Tuning a helical minibinder against a Trm112 family protein

The surface this binder covers, on a Trm112 family protein from a Planctomycetaceae bacterium, is mostly loop. Leucines, isoleucines, prolines and a phenylalanine form an oily patch, with charged side chains and exposed backbone around it. The binder is a 64-residue miniprotein that lays two helices across this patch.

Target sequence: MQTFNYDAVKDLIRCPKTRAPLVYTGNALVCCDPEARLRYPIVDGFPILLVDEATALSREEWATIMSEGGHDPVTGEKSETPASKA

Starting binder: NLKKKKKKKKIKRRFKRVMIEMKDTMIEKIKQSKSSKEKKKIIKQYKKVSSQLMQQMQIALQML

Co-folded model of the target and the binder:
Amino acid sequence: MQTFNYDAVKDLIRCPKTRAPLVYTGNALVCCDPEARLRYPIVDGFPILLVDEATALSREEWATIMSEGGHDPVTGEKSETPASKA
Amino acid sequence: NLKKKKKKKKIKRRFKRVMIEMKDTMIEKIKQSKSSKEKKKIIKQYKKVSSQLMQQMQIALQML
């Protein structure tokens, strides 16, 4: 079984429908667009970025995933402190 | 057999889509970049990850 290396791909992939960033849940990639709320499966360590293989999440489930991933549960925006040094 | 042929096509389609997404993201980042050094870094990252994913696809095809 191959493992998924999210850190290697995170800056290079976006939601194919919305172009929004993707949050890694440990077994899937979730679009940070609050309207689309698409979940893309990871199979045998490979991310499947096909809209027709994606699942639409409820707002509640999506919000939980955003919060756990460090994103705003309403907007999907990253919640990191903006005052961090460059 | 037909089941293996369909599965190979599915794996290749999934791989192709990821390559397209990574290429589009690389191009977008290059357009936004202000320096040649930053552009070279972006291209190097894309090439490295693309190679890793190509190898991953080849392993998946061999395991059919």
């Amino acid at each position: 079984m191959q493992t998924f290396n999210y850190d290697a791909v995170k800056d290079l992939i976006r939601c194919p429908k919305t172009r929004a960033p993707l949050v890694y849940t440990g077994n899937a990639l979730v679009c940070c667009d609050p309207e689309a709320r698409l979940r893309y499966p990871i199979v045998d360590g490979f991310p499947i970025l096909l809209v027709d293989e994606a699942t639409a999440l409820s707002r509640e489930e999506w919000a939980t995933i955003m919060s756990e991933g460090g994103h705003d549960p309403v907007t999907g925006e990253k919640s990191e402190t903006p005052a961090s040094k460059a | 057999n037909l089941k293996k042929k369909k599965k190979k096509k599915k794996i290749k389609r999934r791989f192709k889509r990821v390559m397209i997404e990574m290429k589009d993201t690389m191009i977008e980042k290059i357009k936004q970049s202000k320096s040649s050094k930053e552009k070279k870094k972006i291209i190097k990252q894309y090439k490295k990850v693309s190679s890793q994913l190509m190898q991953q696809m080849q392993i998946a095809l061999q395991m059919l």

The binder's first helix runs from the target's acidic D52 and E53, over its hydrophobic stretch from F46 to L50, to its L12 and R19. The second helix meets the target's L12, A8, F46 and Q2.

All structures and binding changes here are computed predictions, and none has been observed in an experiment. Each round mutates the best design so far and is compared with it. Mutations are always in the binder, and target residues are marked as such.

Q: What does E28Q do to a first-helix glutamate that forms a salt bridge with the target's R19?

A: The predicted effect is neutral, and the mutation is not kept. Q28 finds no lasting partner, and the binder's T25 also loses its hydrogen bond to that arginine. These polar links seem dispensable here, perhaps because water competes for the same groups.

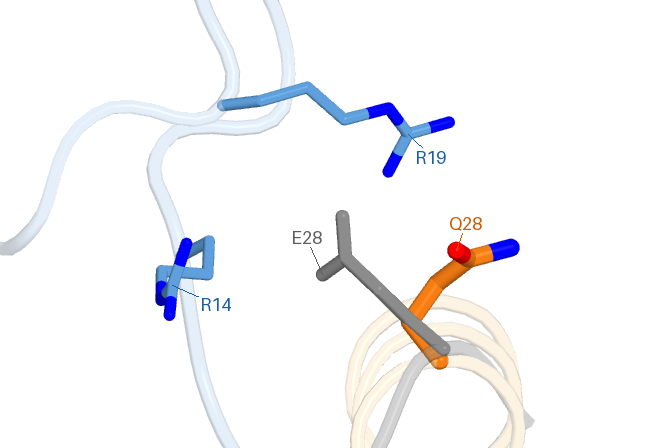
E28Q near the target's R14 and R19, with the old side chain gray, the new one orange and target residues blue. Dashes in these pictures mark polar contacts in a single prediction; the text counts only contacts that most of the models share.

Q: How do K23R and T25E fare together? In the first helix, K23 has no regular target contact, while T25 rests on the target's L12 and hydrogen-bonds to its backbone and to the target's R19.

A: The pair is neutral in the prediction, so neither stays. R23 remains unengaged. E25 trades the hydrogen bonds for a salt bridge with the target's R14, while the binder's E28 loses its own bridge. The gains and losses may simply cancel.

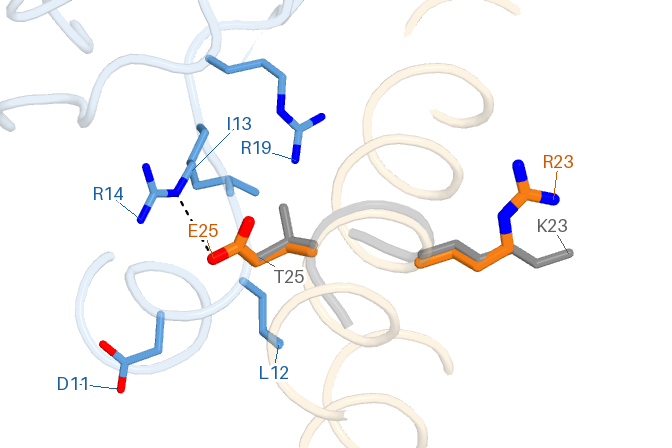
T25E and K23R, shown with the target's D11, L12, I13, R14 and R19.

Q: What about Q45H, where a second-helix glutamine lies against the target's L12?

A: Here the predicted effect is positive, and H45 is carried forward. Histidine keeps that contact, reaches the target's A8 and hydrogen-bonds to its backbone. A flat ring with polar nitrogens probably suits a spot where small hydrophobic surfaces sit beside exposed backbone.

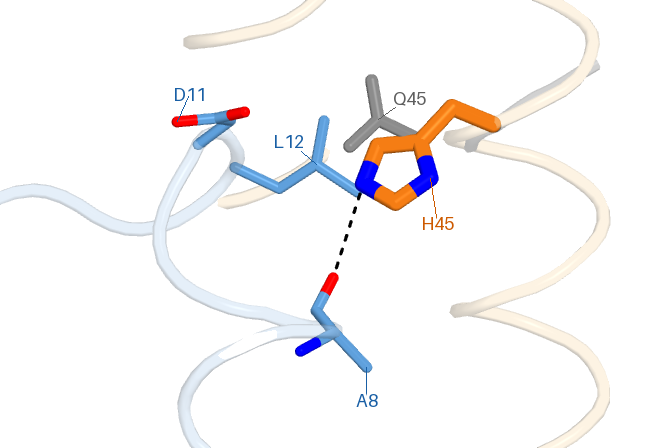
Q45H beside the target's A8, D11 and L12.

Q: What follows from combining V18L and Q56N? V18, in the first helix, sits on the target's F46, P47 and L49. Q56, in the second, touches the target's Q2 and F46 and hydrogen-bonds with its Q2 and G45.

A: The combination has a positive predicted effect, and both are adopted. L18 has the same partners as valine but may fill the space better. The shorter N56 leaves the target's F46 and adds a hydrogen bond to the backbone of the target's T3. Either mutation could be responsible.

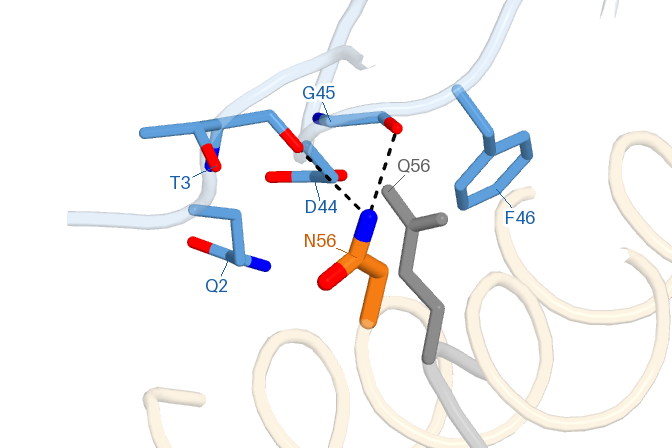
Q56N among the target's Q2, T3, D44, G45 and F46.

Q: What if L18V and N56Q undo those changes, alongside R13K? The first helix's R13 leans on the target's L50 and forms a salt bridge with its D52.

A: The predicted effect is negative, so all are discarded. K13 keeps the packing without the bridge, and Q56 loses the bond to the target's T3. This is consistent with the previous round, though the lysine's share cannot be separated out.

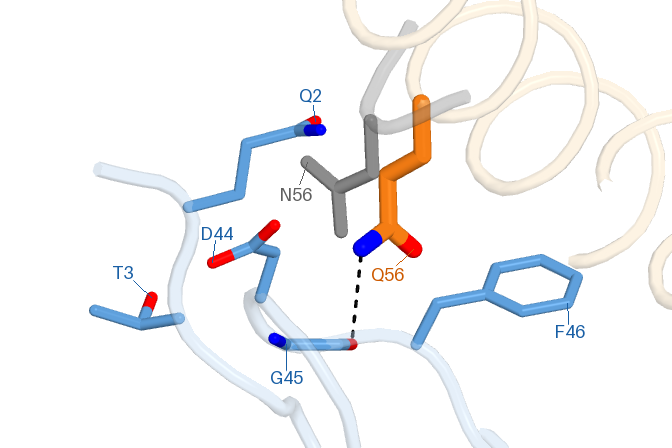
N56Q with the target's Q2, T3, D44, G45 and F46.

Q: Does D24E matter, at a first-helix aspartate with no persistent target contact?

A: Its predicted effect is neutral, and D24 stays. Glutamate carries the same charge a little farther out but finds no partner either, which likely explains the indifference.

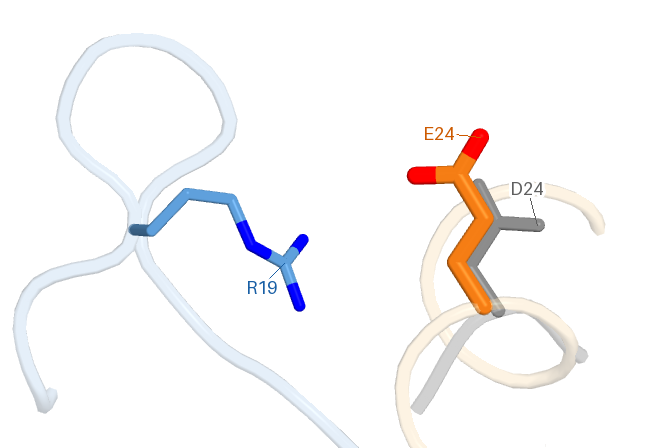
D24E and the target's R19.

Q: How does A60Q play out, where a small alanine late in the second helix touches the target's D44?

A: The prediction is negative, and alanine is retained. Q60 touches the same residue, but the binder's V49 and L53 lose contact with the target's V9, and the binder's N56 shifts a hydrogen bond from the target's G45 to its D44. The longer side chain may nudge the helix out of place.

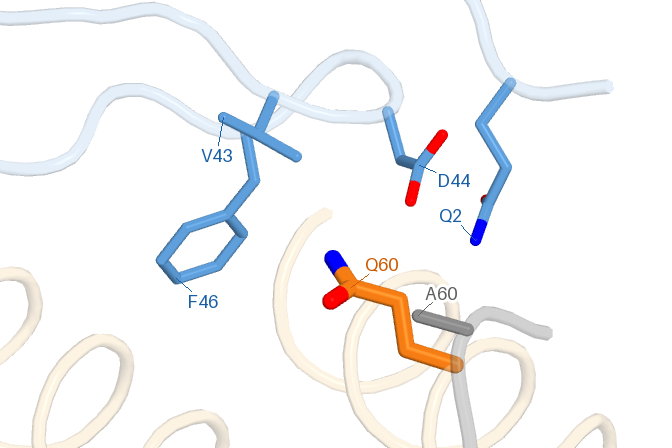
A60Q near the target's Q2, V43, D44 and F46.

Q: What happens with F15H and L18F in the first helix? Both original residues touch the target's F46, and L18 also covers its P47 and L49.

A: The predicted effect is strongly negative, and the pair is dropped. H15 keeps its contact and F18 extends to the target's V9 and I13, but the binder's V49 and L53 come off that valine. The new phenylalanine may crowd the second helix, or histidine may be too polar for the patch. Touching more residues need not mean fitting better.

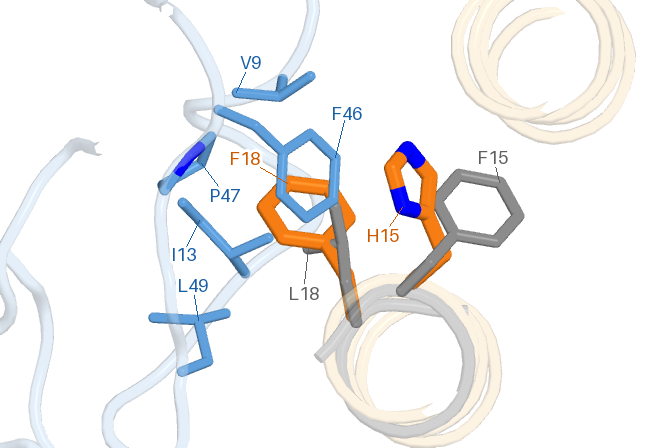
L18F and F15H against the target's V9, I13, F46, P47 and L49.

Q: What does L53I do, where a second-helix leucine spans the target's V9 and F46?

A: Its predicted effect is negative, so leucine remains. I53 reaches only the target's F46, and the binder's F15 loses contact with that ring. Isoleucine has the same atoms as leucine but branches closer to the backbone, which probably leaves it short of reach.

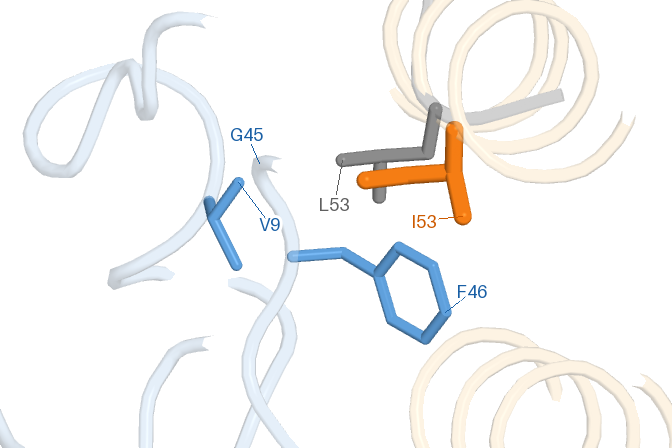
L53I with the target's V9, G45 and F46.

Q: How do E21I, K29R and L53F work as a set? In the first helix, E21 touches the target's L49, bonds to its R14 backbone and pairs with its R19, while K29 only grazes the target's D11. L53 spans the target's V9 and F46.

A: Together they have a positive predicted effect, and all join the best design so far. I21 gives up the polar links and nestles among the target's I13, P16 and L49. R29 settles against the target's D11, and F53 adds the target's P47. Fuller hydrophobic coverage is a plausible reason, but no single mutation can claim the gain.

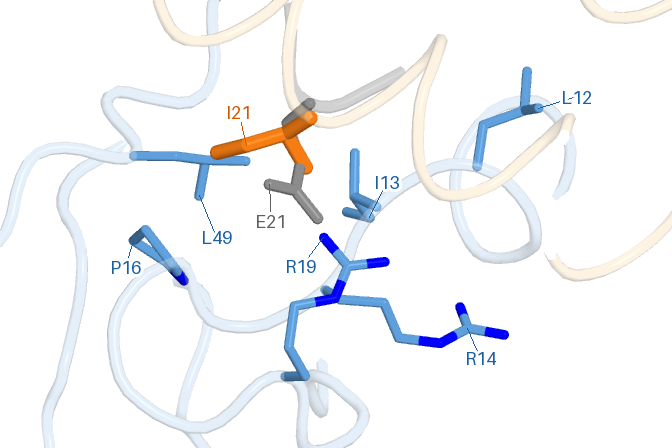
E21I among the target's L12, I13, R14, P16, R19 and L49.

Q: What comes of I21T with R29F, replacing the isoleucine on the target's I13, P16 and L49 and the arginine on its D11?

A: A strongly negative predicted effect rules out the pair. T21 loses the target's P16 and touches its R14 instead, while F29 still lies against the aspartate. Threonine offers less oily surface and phenylalanine cannot complement a negative charge, so both may contribute.

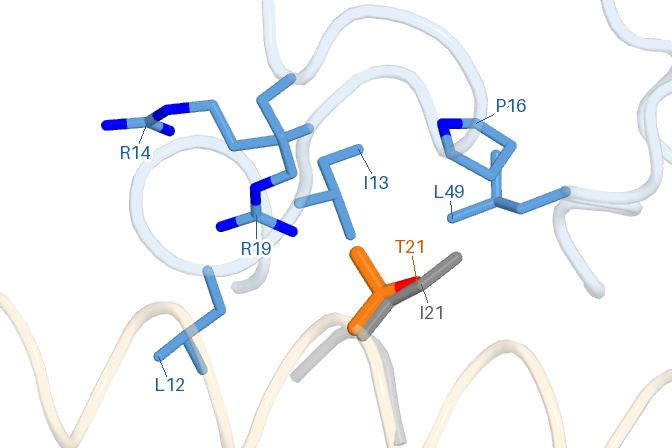
I21T with the target's L12, I13, R14, P16, R19 and L49.

Q: And R14I with L18I? The binder's R14 lies along the target's I48 and L50 and forms a salt bridge with its E53, while L18 covers the target's F46, P47 and L49.

A: The predicted effect is sharply negative, and neither is kept. I14 preserves the packing but cannot form the bridge, and I18 loses the target's F46. The binder's R13 bridge and H45 hydrogen bond also go. New salt bridges from the binder's K7 and K10 apparently do not compensate.

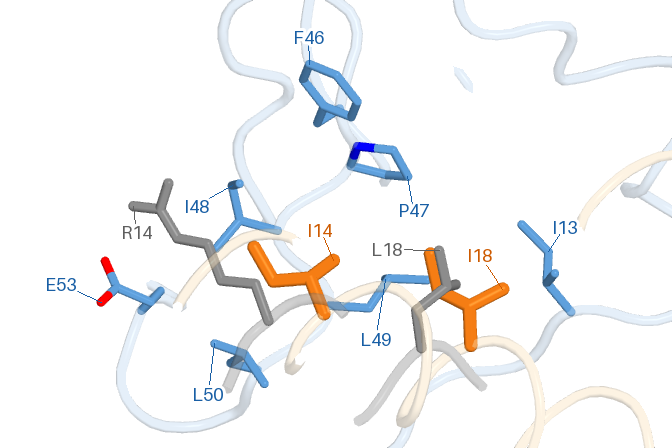
R14I and L18I beside the target's I13, F46, P47, I48, L49, L50 and E53.

Q: What do F15M, D24Y and V49I do together? F15 rests on the target's F46, D24 just brushes its R19, and V49, in the second helix, touches its L12.

A: Their predicted effect is strongly negative, and the set is rejected. The binder can no longer be placed reliably on the target, so there are no trustworthy contacts to say which mutation is at fault.

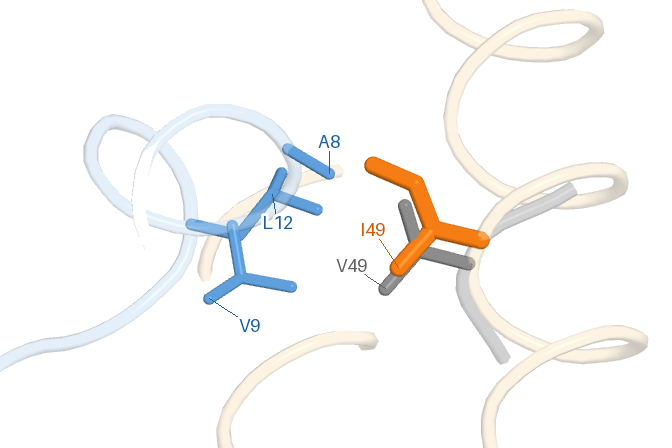
V49I near the target's A8, V9 and L12.

Q: How does E28I fare, at the glutamate paired with the target's R19?

A: It is strongly negative in the prediction, with no dependable binding arrangement, so E28 stays. Glutamine also removed the salt bridge and was neutral, although in an earlier design. Isoleucine may suit this polar edge poorly, or the bridge may matter more now that the binder's E21 is gone.

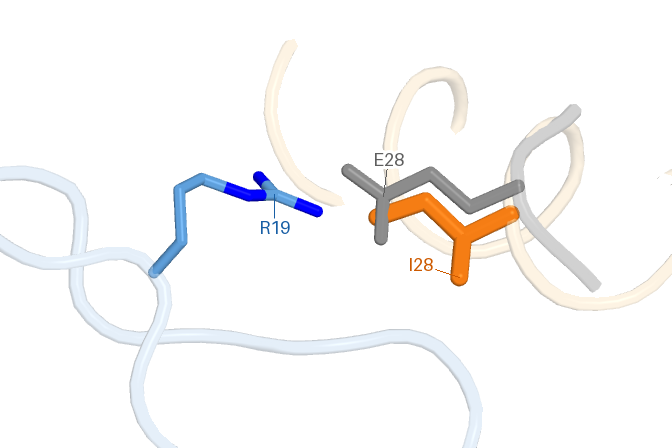
E28I by the target's R19, with the variant overlaid on the earlier design's pose.

Q: What does I21Q do to the isoleucine tucked among the target's I13, P16 and L49?

A: The predicted effect is negative, and I21 is retained. Glutamine hydrogen-bonds to the backbone of the target's R14 but keeps only L49 of those packing partners. The binder's F15 and L18 also slip off the target's F46. This single change suggests that hydrophobic packing is worth more here than a hydrogen bond.

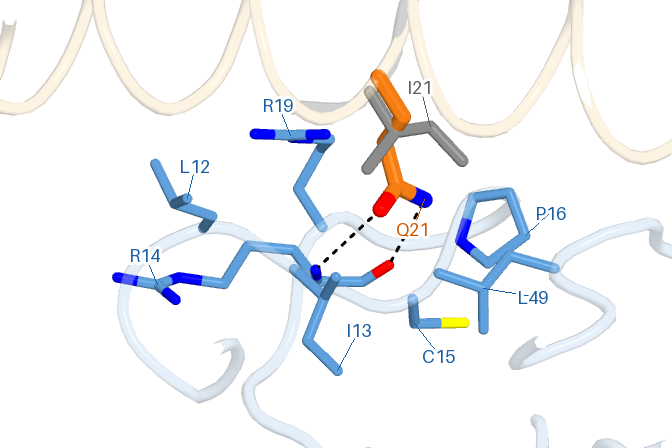
I21Q with the target's L12, I13, R14, P16, R19 and L49.

Q: What about R29W, at the arginine lying against the target's D11?

A: The predicted effect is large and negative, so arginine stays. W29 still touches the aspartate, but the binder's T25 loses its bond to the target's R19, and the binder's Y46 leaves the target's L12. As with phenylalanine, a bulky uncharged ring seems a poor neighbor for this acidic residue.

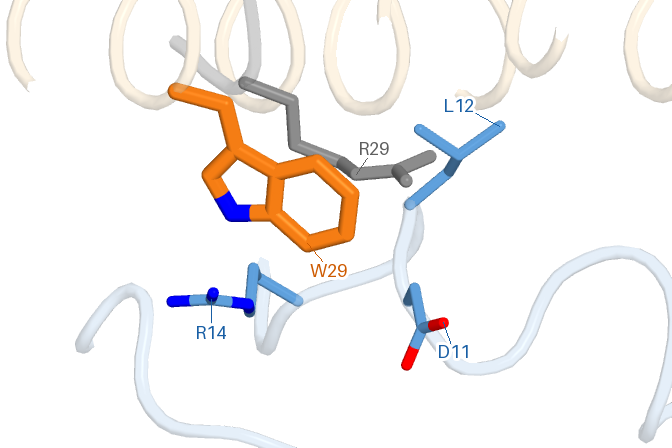
R29W near the target's D11, L12 and R14.

Q: How do Y46I and Q52W behave in the second helix, where Y46 touches the target's L12 and Q52 has no consistent partner?

A: They have a strongly negative predicted effect and are set aside. The binder's position becomes too uncertain to tell whether losing the tyrosine or adding the tryptophan is responsible.

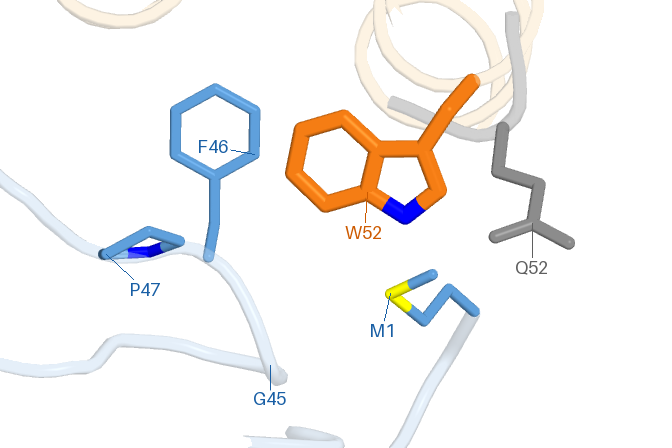
Q52W near the target's M1, G45, F46 and P47, with the variant superimposed on the earlier design's pose.

Q: What happens with F15W, H45E and Y46R? F15 meets the target's F46, H45 and Y46 both touch its L12, and H45 also packs against and bonds to its A8.

A: The predicted effect is strongly negative, and none is adopted. No reliable complex emerges. Putting charges beside the target's L12 could be costly, as could enlarging the binder's F15, but the causes cannot be separated.

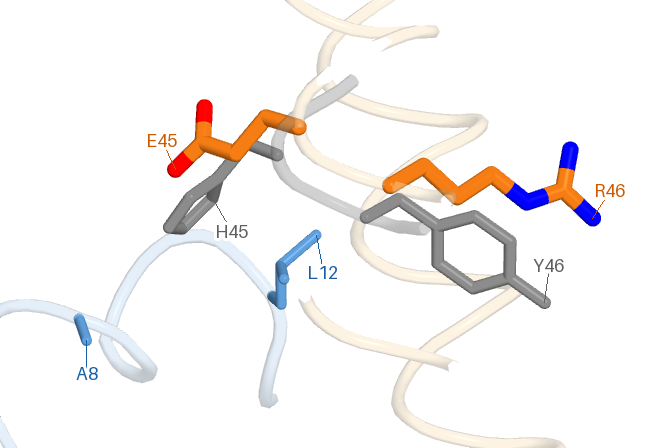
H45E and Y46R by the target's A8 and L12, with the variant overlaid on the earlier design's pose.

The best design overall comes from round 10 and carries V18L, E21I, K29R, Q45H, L53F and Q56N. Its predicted effect relative to the start is strongly positive, and its interface is modelled with confidence.

Final binder: NLKKKKKKKKIKRRFKRLMIIMKDTMIERIKQSKSSKEKKKIIKHYKKVSSQFMQNMQIALQML

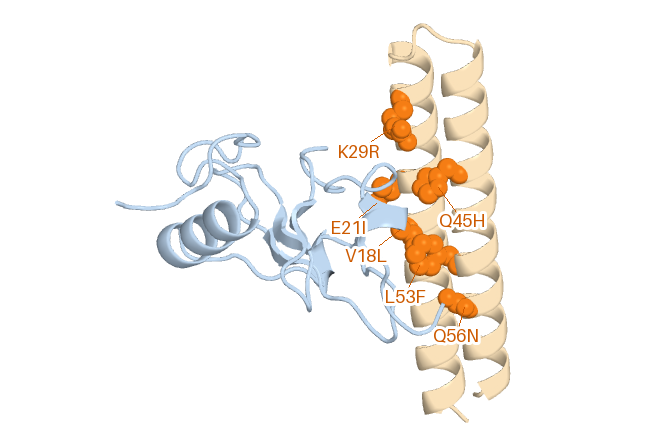
The final complex, with the target pale blue, the binder pale orange and side chains that differ from the start as orange spheres.

The predictions favor a well-fitted hydrophobic center. The binder's F15, L18 and F53 gather on the target's F46, with F53 also reaching its V9 and P47. The binder's I21 covers the target's I13, P16 and L49, while its M22, T25, Y46 and V49 surround the target's L12. The clearest single gain is histidine at binder position 45, which combines packing with a backbone hydrogen bond to the target's A8. N56 arrived in a favorable pair but is not among the final contacts, so its role is uncertain.

At the edges, the predictions favor polar, complementary side chains: the binder's R13 and R14 facing the target's D52 and E53, its R29 beside the target's D11, and its E28 near the target's R19, where glutamine was tolerated early on.

Judged by single mutations, they disfavor isoleucine at binder positions 28 and 53, glutamine at 21 and 60, and tryptophan at 29. Replacing the binder's F15, L18 or Y46 also fared poorly, though always in combination with other changes. The modelled preference is for oily side chains shaped to the patch, with charged and polar ones around its rim.